Mutations in a nanobody directed at a bacterial AAA-ATPase-like domain-containing protein

Target sequence: MVDDFEKDNPGFFYNPSKTFIDLYMKSGFYIAELVKRLYNSKCLKNTFPNFEERLKRILENQVCGFVPSPFIYNISTNFIFGNLSRDISRKNFVLEDTIPAAKEGKLQKLVDKYFE

Starting nanobody, numbered sequentially along the chain: EVQLLESGGGLVQPGGSLRLSCAASGRTLGGNKYAWFRQAPGKERELVSEIKNKGVKFYADSVKGRFTISRDNSKNTLYLQMNSLKPEDTAVYYCNARKMTFLSYEDYWGQGTLVTVSS

In silico complex, binder last:
């Protein structure tokens, strides 16, 4: 399992350069779990000892998602960000329904448009 | 498949400089995020620096102002210029290349090059 492999090989899956995407966000639970795992990883703690910088790195550079409606956007971003500082950008969470792009075979073009 | 080969490590006195190179084979460096990581004996691996596809650079606080990441797409080579070296910079330095697609995730590591900063 990924967790067992990461335990034996710290920083292989959970490191500051790894990026994760949710193509069709709902509650934000998947993103929130990734944030928790990245935040608690030894590699991120070593690179970003300050907890605020660590969270900023994760939320602005590592996790990202497409959210299909404004209602879900508000619910999911409130869940993910909670009471965190407004200084942390929400730019990685994009209000966009990915279904049309998926049906046209254009998902990679959409990903490239918003994320690098 | 991408293969990464680091070079340029060695023994240097405090205050000295080294330039690390990472030669990529099998595909160009374009379209990927590239990074240097390091790991000192008995310590956890840490991110030193990265450069994104569009040229945005990141440096860890411990190296900011002393290290410079760059790439030469014509030579498929990533560089790390390390100035004002300190004993704390002693580590094995790893080159990393990453490419994300909506279907898969590509992640490549070099074997590392040792940098020793000692009197």
């Amino acid at each position: 399992m990924v967790d067992d492999f990461e335990k034996d090989n710290p920083g292989f899956f959970y490191n500051p350069s790894k990026t994760f995407i949710d193509l069709y966000m709902k509650s934000g639970f998947y993103i929130a779990e990734l944030v928790k795992r990245l935040y608690n990883s030894k590699c991120l703690k070593n690179t970003f000892p300050n907890f605020e910088e660590r969270l900023k790195r994760i939320l602005e550079n590592q996790v990202c998602g497409f959210v299909p409606s404004p209602f879900i956007y508000n619910i999911s971003t409130n869940f993910i960000f909670g009471n965190l500082s407004r200084d942390i950008s929400r730019k990685n969470f994009v209000l966009e329904d990915t279904i049309p792009a998926a049906k046209e075979g254009k998902l990679q073009k959409l990903v490239d448009k918003y994320f690098e | 498949e991408v293969q990464l080969l680091e070079s340029g490590g060695g023994l240097v006195q405090p205050g000295g400089s080294l330039r690390l190179s990472c030669a990529a084979s099998g595909r160009t460096l374009g379209g990927n995020k590239y990074a240097w990581f390091r790991q000192a004996p008995g310590k956890e691996r840490e991110l030193v620096s990265e450069i994104k596809n569009k040229g945005v650079k990141f440096y860890a606080d411990s190296v900011k102002g002393r290290f410079t990441i760059s790439r030469d797409n014509s030579k498929n080579t990533l560089y790390l210029q390390m100035n004002s070296l300190k004993p704390e910079d002693t580590a094995v330095y790893y080159c990393n290349a990453r490419k994300m697609t909506f279907l898969s995730y590509e992640d490549y590591w070099g074997q590392g090059t040792l940098v020793t900063v000692s009197s």

Every structure and binding effect described here was predicted by computation, not measured.

(1) Applied to the starting binder, F to K at position 102 was predicted to be detrimental to binding. In CDR3, F102 had rested against target L23, L107 and Q108, with a backbone hydrogen bond to Q108. The lysine candidate could not be placed reliably, suggesting that this largely nonpolar patch suits a ring better than a charge.

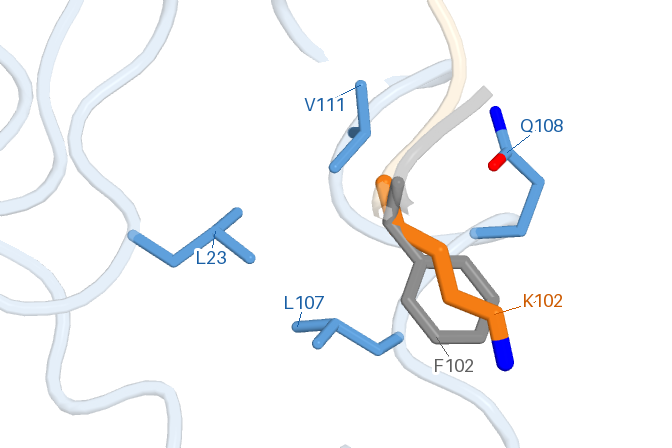
F to K at binder position 102 near target L23, L107, Q108 and V111, with the old side chain gray, the new one orange and target residues blue. Only one of the repeated predictions is pictured each time, with dashes for its possible hydrogen bonds; the text goes by what most predictions agree on, which may be fewer bonds.

(2) With E to P at position 106, the modelled grip on the target tightened, and this candidate became the running best. Neither residue made a lasting target contact, but binder M100 and Y105 gained backbone hydrogen bonds to target Q108 and K18, respectively. Proline restricts backbone motion and may have steadied CDR3.

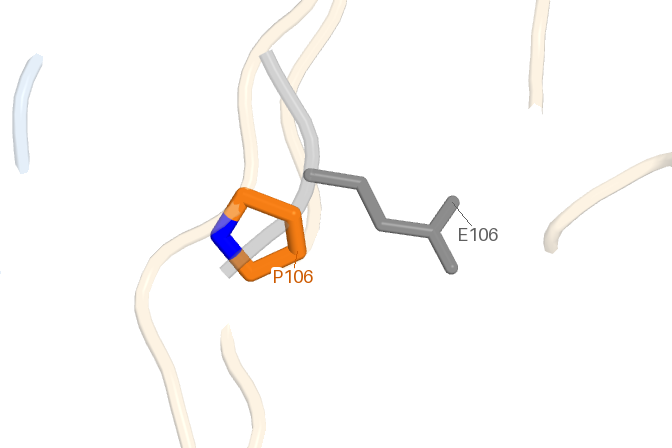
E to P at binder position 106, with no target residue near enough to draw.

(3) Per the model, combining K to L at position 54, F to Y at 58, F to R at 102 and D to T at 107 probably impaired recognition severely. The original residues had engaged target E116, F48, the L23 patch and K18, respectively. No dependable complex emerged and no mutation was isolated, although R102 repeated the positive charge of candidate 1.

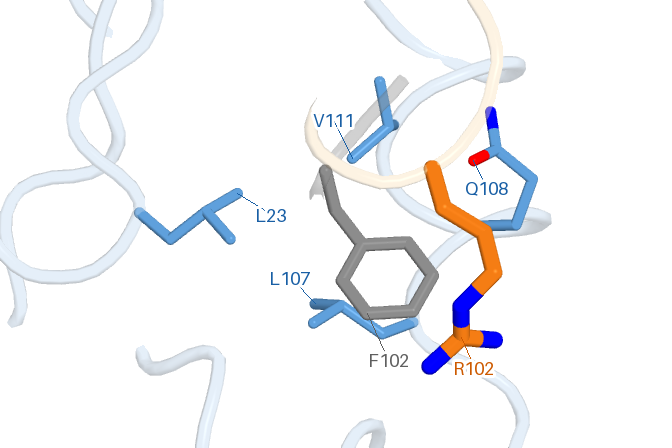
F to R at binder position 102, beside target L23, L107, Q108 and V111.

(4) Carrying E to N at position 50 and D to E at 107, the binder formed a predicted interaction far weaker than that of the running best. In CDR2, E50 had hydrogen-bonded to target S17 and paired with R57, while binder D107 had paired with target K18. The new arrangement was uncertain, so the loss could reflect the charge removed at 50, the longer acid at 107, or both.

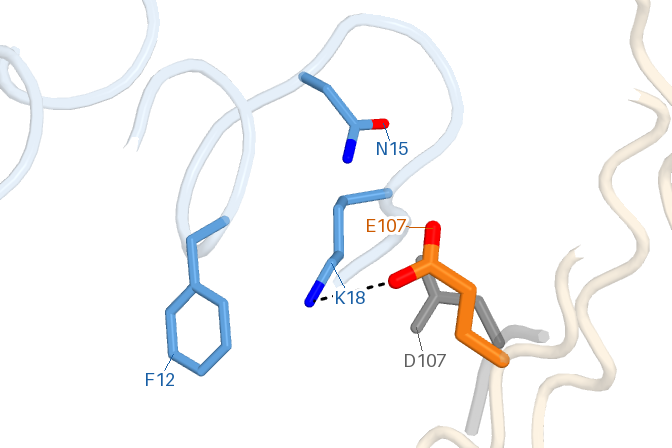
D to E at binder position 107, beside target F12, N15 and K18.

(5) Applied alone, D to S at position 107 was predicted to be detrimental to binding. The CDR3 salt bridge to target K18 gave way to a glancing contact. Serine is short and neutral, and the lost charge pairing probably accounted for the decline.

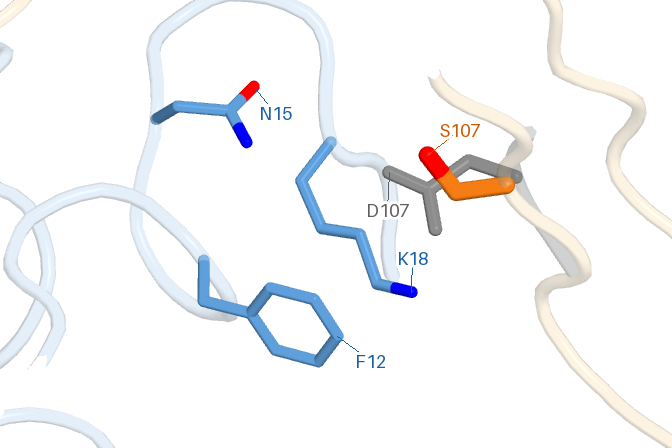
D to S at binder position 107, beside target F12, N15 and K18.

(6) With K to R at position 52, T to K at 101, F to L at 102 and Y to F at 105, the computed grip loosened. Binder R52 left target E116, and K101 remained marginal. L102 kept only its packing against target Q108, although binder L103 now reached L23. F105 merely grazed target K18, where tyrosine had hydrogen-bonded to K18 and the I21 backbone and lain against T19 and F20. Binder M100 also lost its contacts, suggesting a broad disturbance of CDR3.

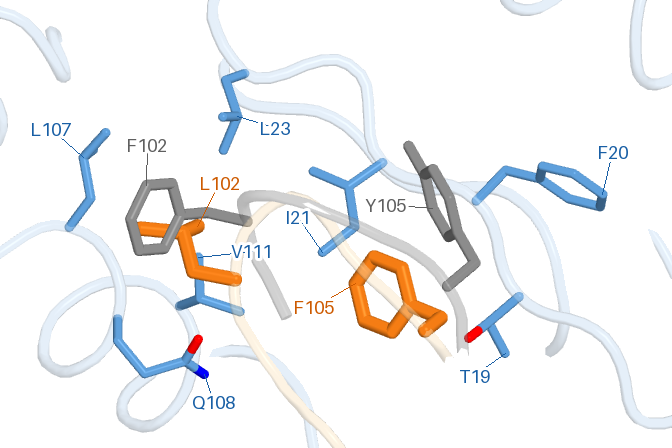
F to L at binder position 102 and Y to F at 105, with target T19, F20, I21, L23, L107, Q108 and V111.

(7) Per the model, F to K at position 58 probably impaired recognition severely. The CDR2 ring had lain against target F48, and without it no credible binding arrangement was found. Lysine lacks an aromatic face, and its charge may also have been unwelcome near target R57.

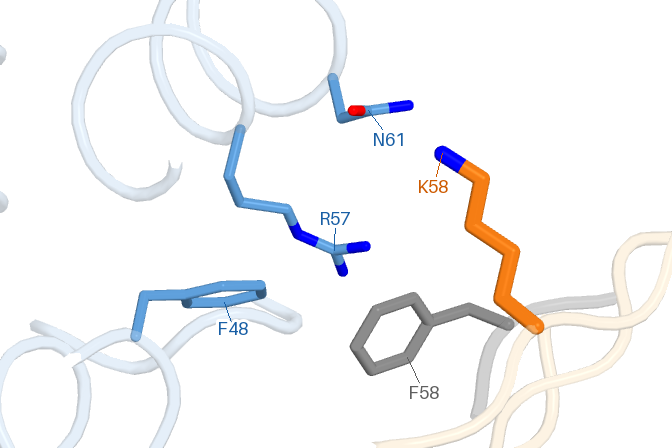
F to K at binder position 58, beside target F48, R57 and N61.

(8) Carrying K to F at position 33, R to K at 98, T to S at 101 and D to I at 107, the binder formed a much weaker predicted interaction than the running best. Binder K33 (CDR1) and R98 (CDR3) had both hydrogen-bonded to the target S17 backbone, D107 had paired with target K18, and T101 had made little contact. Several polar links were thus altered together, and the unresolved complex did not show which mattered.

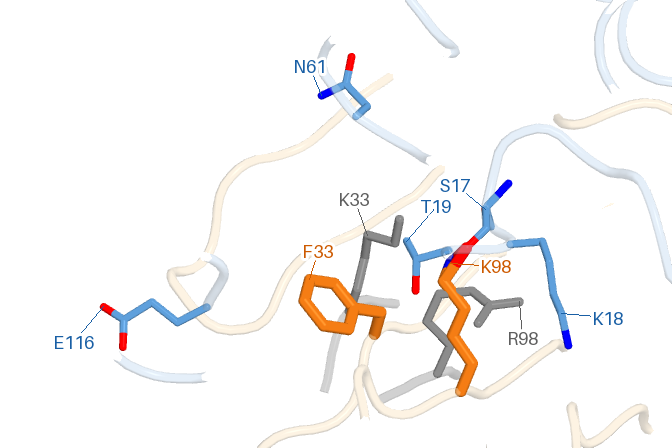
R to K at binder position 98 and K to F at 33, with target S17, K18, T19, N61 and E116.

(9) The mutation V for F, that is, F to V at position 58, was predicted to be highly detrimental to binding. As with lysine, the binder could not be positioned with confidence. Valine is nonpolar but small, so the contact with target F48 appeared to need the reach or flat face of a ring.

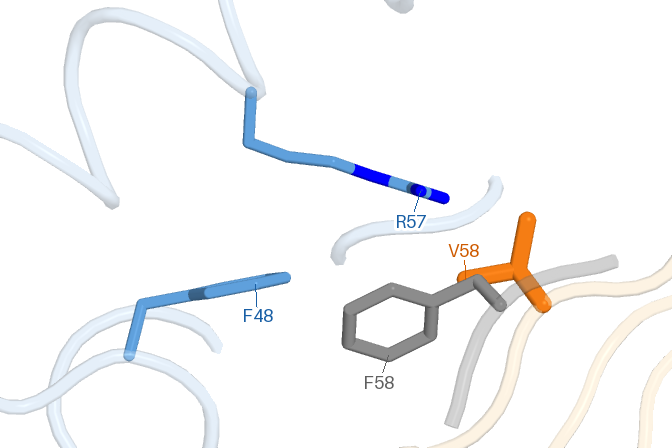
F to V at binder position 58, beside target F48 and R57.

(10) With M to L at position 100 and Y to D at 105, the modelled grip tightened greatly, giving a new running best. L100 retained packing against target T19 and I21 and the backbone bond to Q108, while exchanging F115 for V111. D105 kept the backbone bond to target K18, lay against K18 and T19, and hydrogen-bonded to the T19 backbone instead of that of I21. Leucine plausibly fitted the nonpolar surface and aspartate suited the nearby lysine, but their contributions were not separated.

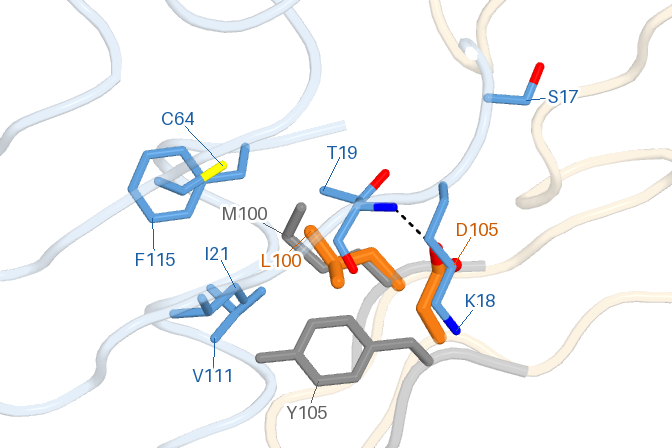
M to L at binder position 100 and Y to D at 105, with target S17, K18, T19, I21, C64, V111 and F115.

(11) Per the model, V to S at position 56 with F to Y at 102 probably left recognition intact, and the running best was retained. Binder position 56 only brushed target E116 in either form. Y102 reproduced the phenylalanine contacts with target L23, L107 and Q108, consistent with the ring being the important feature.

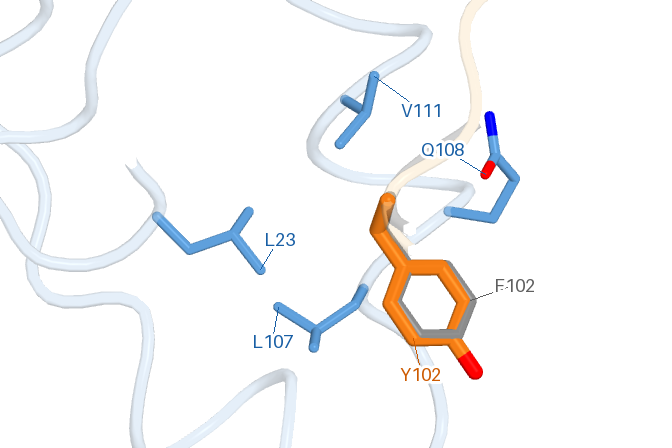
F to Y at binder position 102, beside target L23, L107, Q108 and V111.

(12) Carrying L to F at position 29, N to Y at 32, F to Y at 102 and S to G at 104, the binder formed a stronger predicted interaction and became the running best. Y102 again preserved the ring contacts, while positions 29 and 32 (CDR1) and 104 (CDR3) had no stable target contact before or after. Binder D105 gained a hydrogen bond to target T19. In the framework, E44 traded target N46 for a salt bridge with K42, and L47 lost its backbone bond to target T47. The benefit may have been indirect, through loop shape.

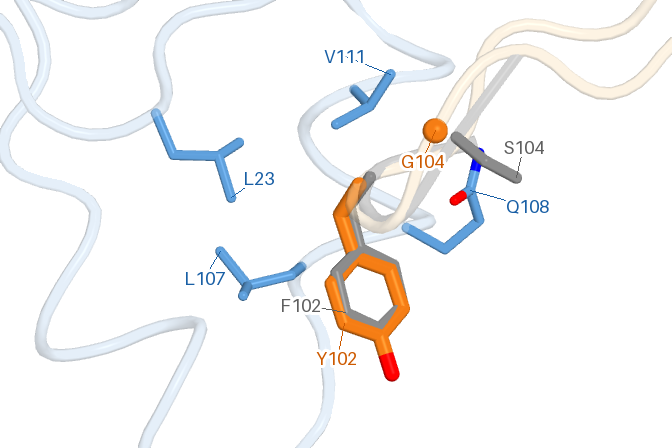
F to Y at binder position 102 and S to G at 104, with target L23, L107, Q108 and V111.

(13) Applied together, K to Y at position 33, F to W at 58, R to S at 98 and L to P at 100 were predicted to be detrimental to binding. The binder shifted, and Y33 engaged target E116 in place of S17, while W58 still met target F48. S98 and P100 kept their hydrogen bonds but lost packing against target S17 and K18, and I21 and V111, respectively. These smaller side chains may have left the interface underfilled.

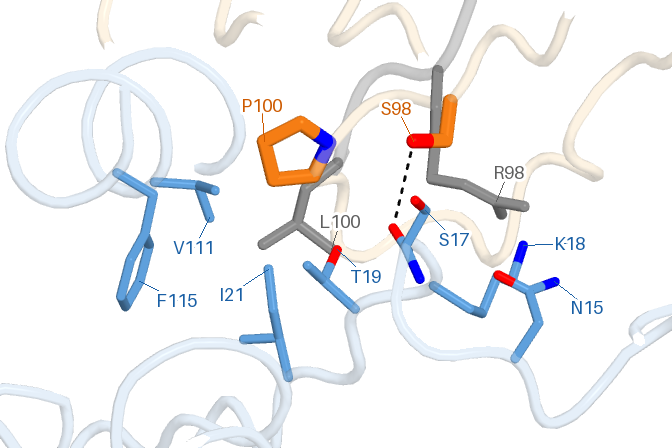
L to P at binder position 100 and R to S at 98, with target N15, S17, K18, T19, I21, V111 and F115.

(14) With D to E at position 105, the computed grip neither tightened nor loosened, and aspartate was kept. Both acids formed a salt bridge with target K18 and hydrogen bonds with T19, although binder R98 lost its bond to the target S17 backbone. The site appeared to accept either length of acid.

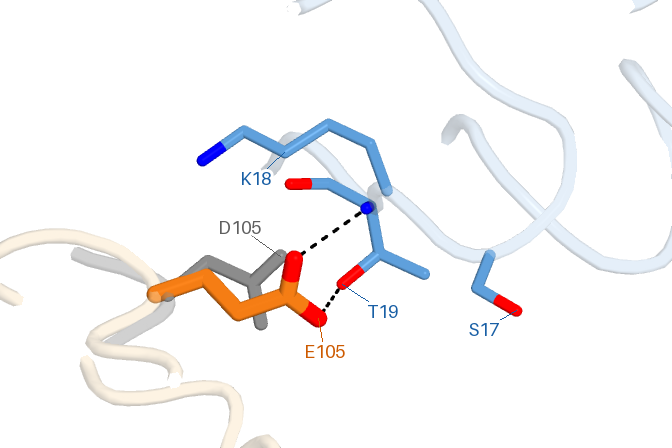
D to E at binder position 105, beside target S17, K18 and T19.

(15) Per the model, G to R at position 31, R to W at 98, K to R at 99 and L to F at 100 together probably impaired recognition. Binder R31 gained a salt bridge to target D112, and R99 preserved the one made by lysine. W98 lost the hydrogen bond to target S17, while F100 left V111 and spread across T19, I21, N61 to C64 and F115. The binder shifted and its K33 also released S17, so the added bulk may have displaced useful polar contacts.

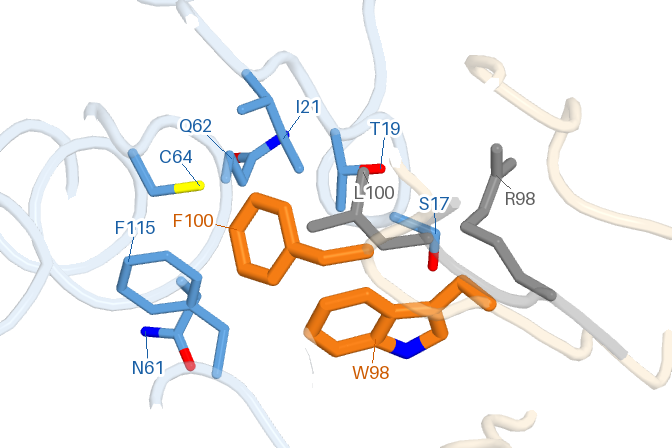
L to F at binder position 100 and R to W at 98, with target S17, T19, I21, N61, Q62, C64 and F115.

(16) Carrying E to S at position 50, the binder formed a predicted interaction far weaker than that of the running best. Serine kept neither the hydrogen bond to target S17 nor the salt bridge to R57, and binder K33 also lost S17. Together with candidate 4, this suggested that the glutamate anchored this polar region.

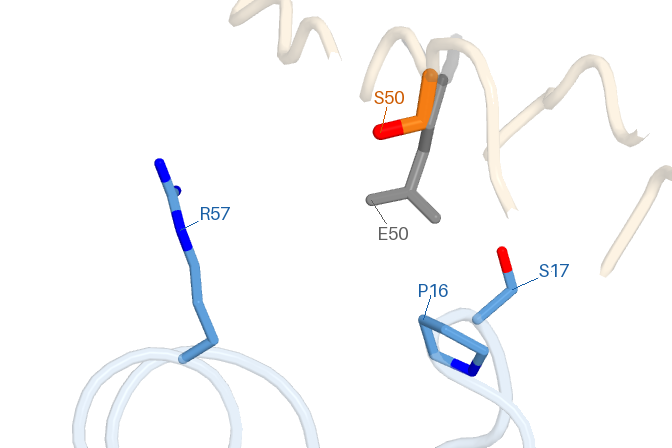
E to S at binder position 50, beside target P16, S17 and R57.

Candidate 12 was the best overall, carrying forward the mutations of candidates 2 and 10 along with its own. Its interface was modelled with confidence, and its predicted binding was far better than that of the starting nanobody.

Final sequence: EVQLLESGGGLVQPGGSLRLSCAASGRTFGGYKYAWFRQAPGKERELVSEIKNKGVKFYADSVKGRFTISRDNSKNTLYLQMNSLKPEDTAVYYCNARKLTYLGDPDYWGQGTLVTVSS

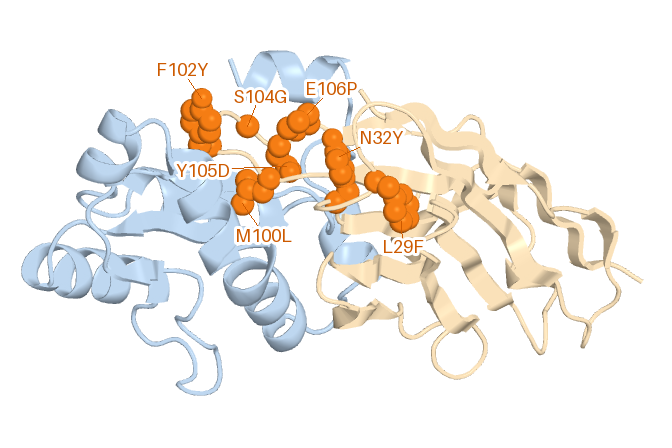
The final complex, with the target pale blue, the binder pale orange and side chains that differ from the start shown as orange spheres.

The predictions favored a binder that met the target's S17 to T19 loop with polar groups and the surrounding nonpolar patches with well-fitted side chains. Single mutations supported glutamate at binder position 50 for target S17 and R57, phenylalanine at 58 for F48, and aspartate at 107, although its K18 bridge was not evident in the final complex. Position 102 suited phenylalanine or tyrosine against target L23, L107 and Q108, and 105 accepted either acid beside K18 and T19. Evidence from combined mutations favored leucine at 100 against target I21 and V111, and keeping binder K33 and R98 on the S17 backbone. Proline at 106 helped without a direct contact. The predictions argued against neutralizing positions 50 or 107, removing the ring or adding positive charge at 58 or 102, and, less certainly, making 98 and 100 much smaller or bulkier.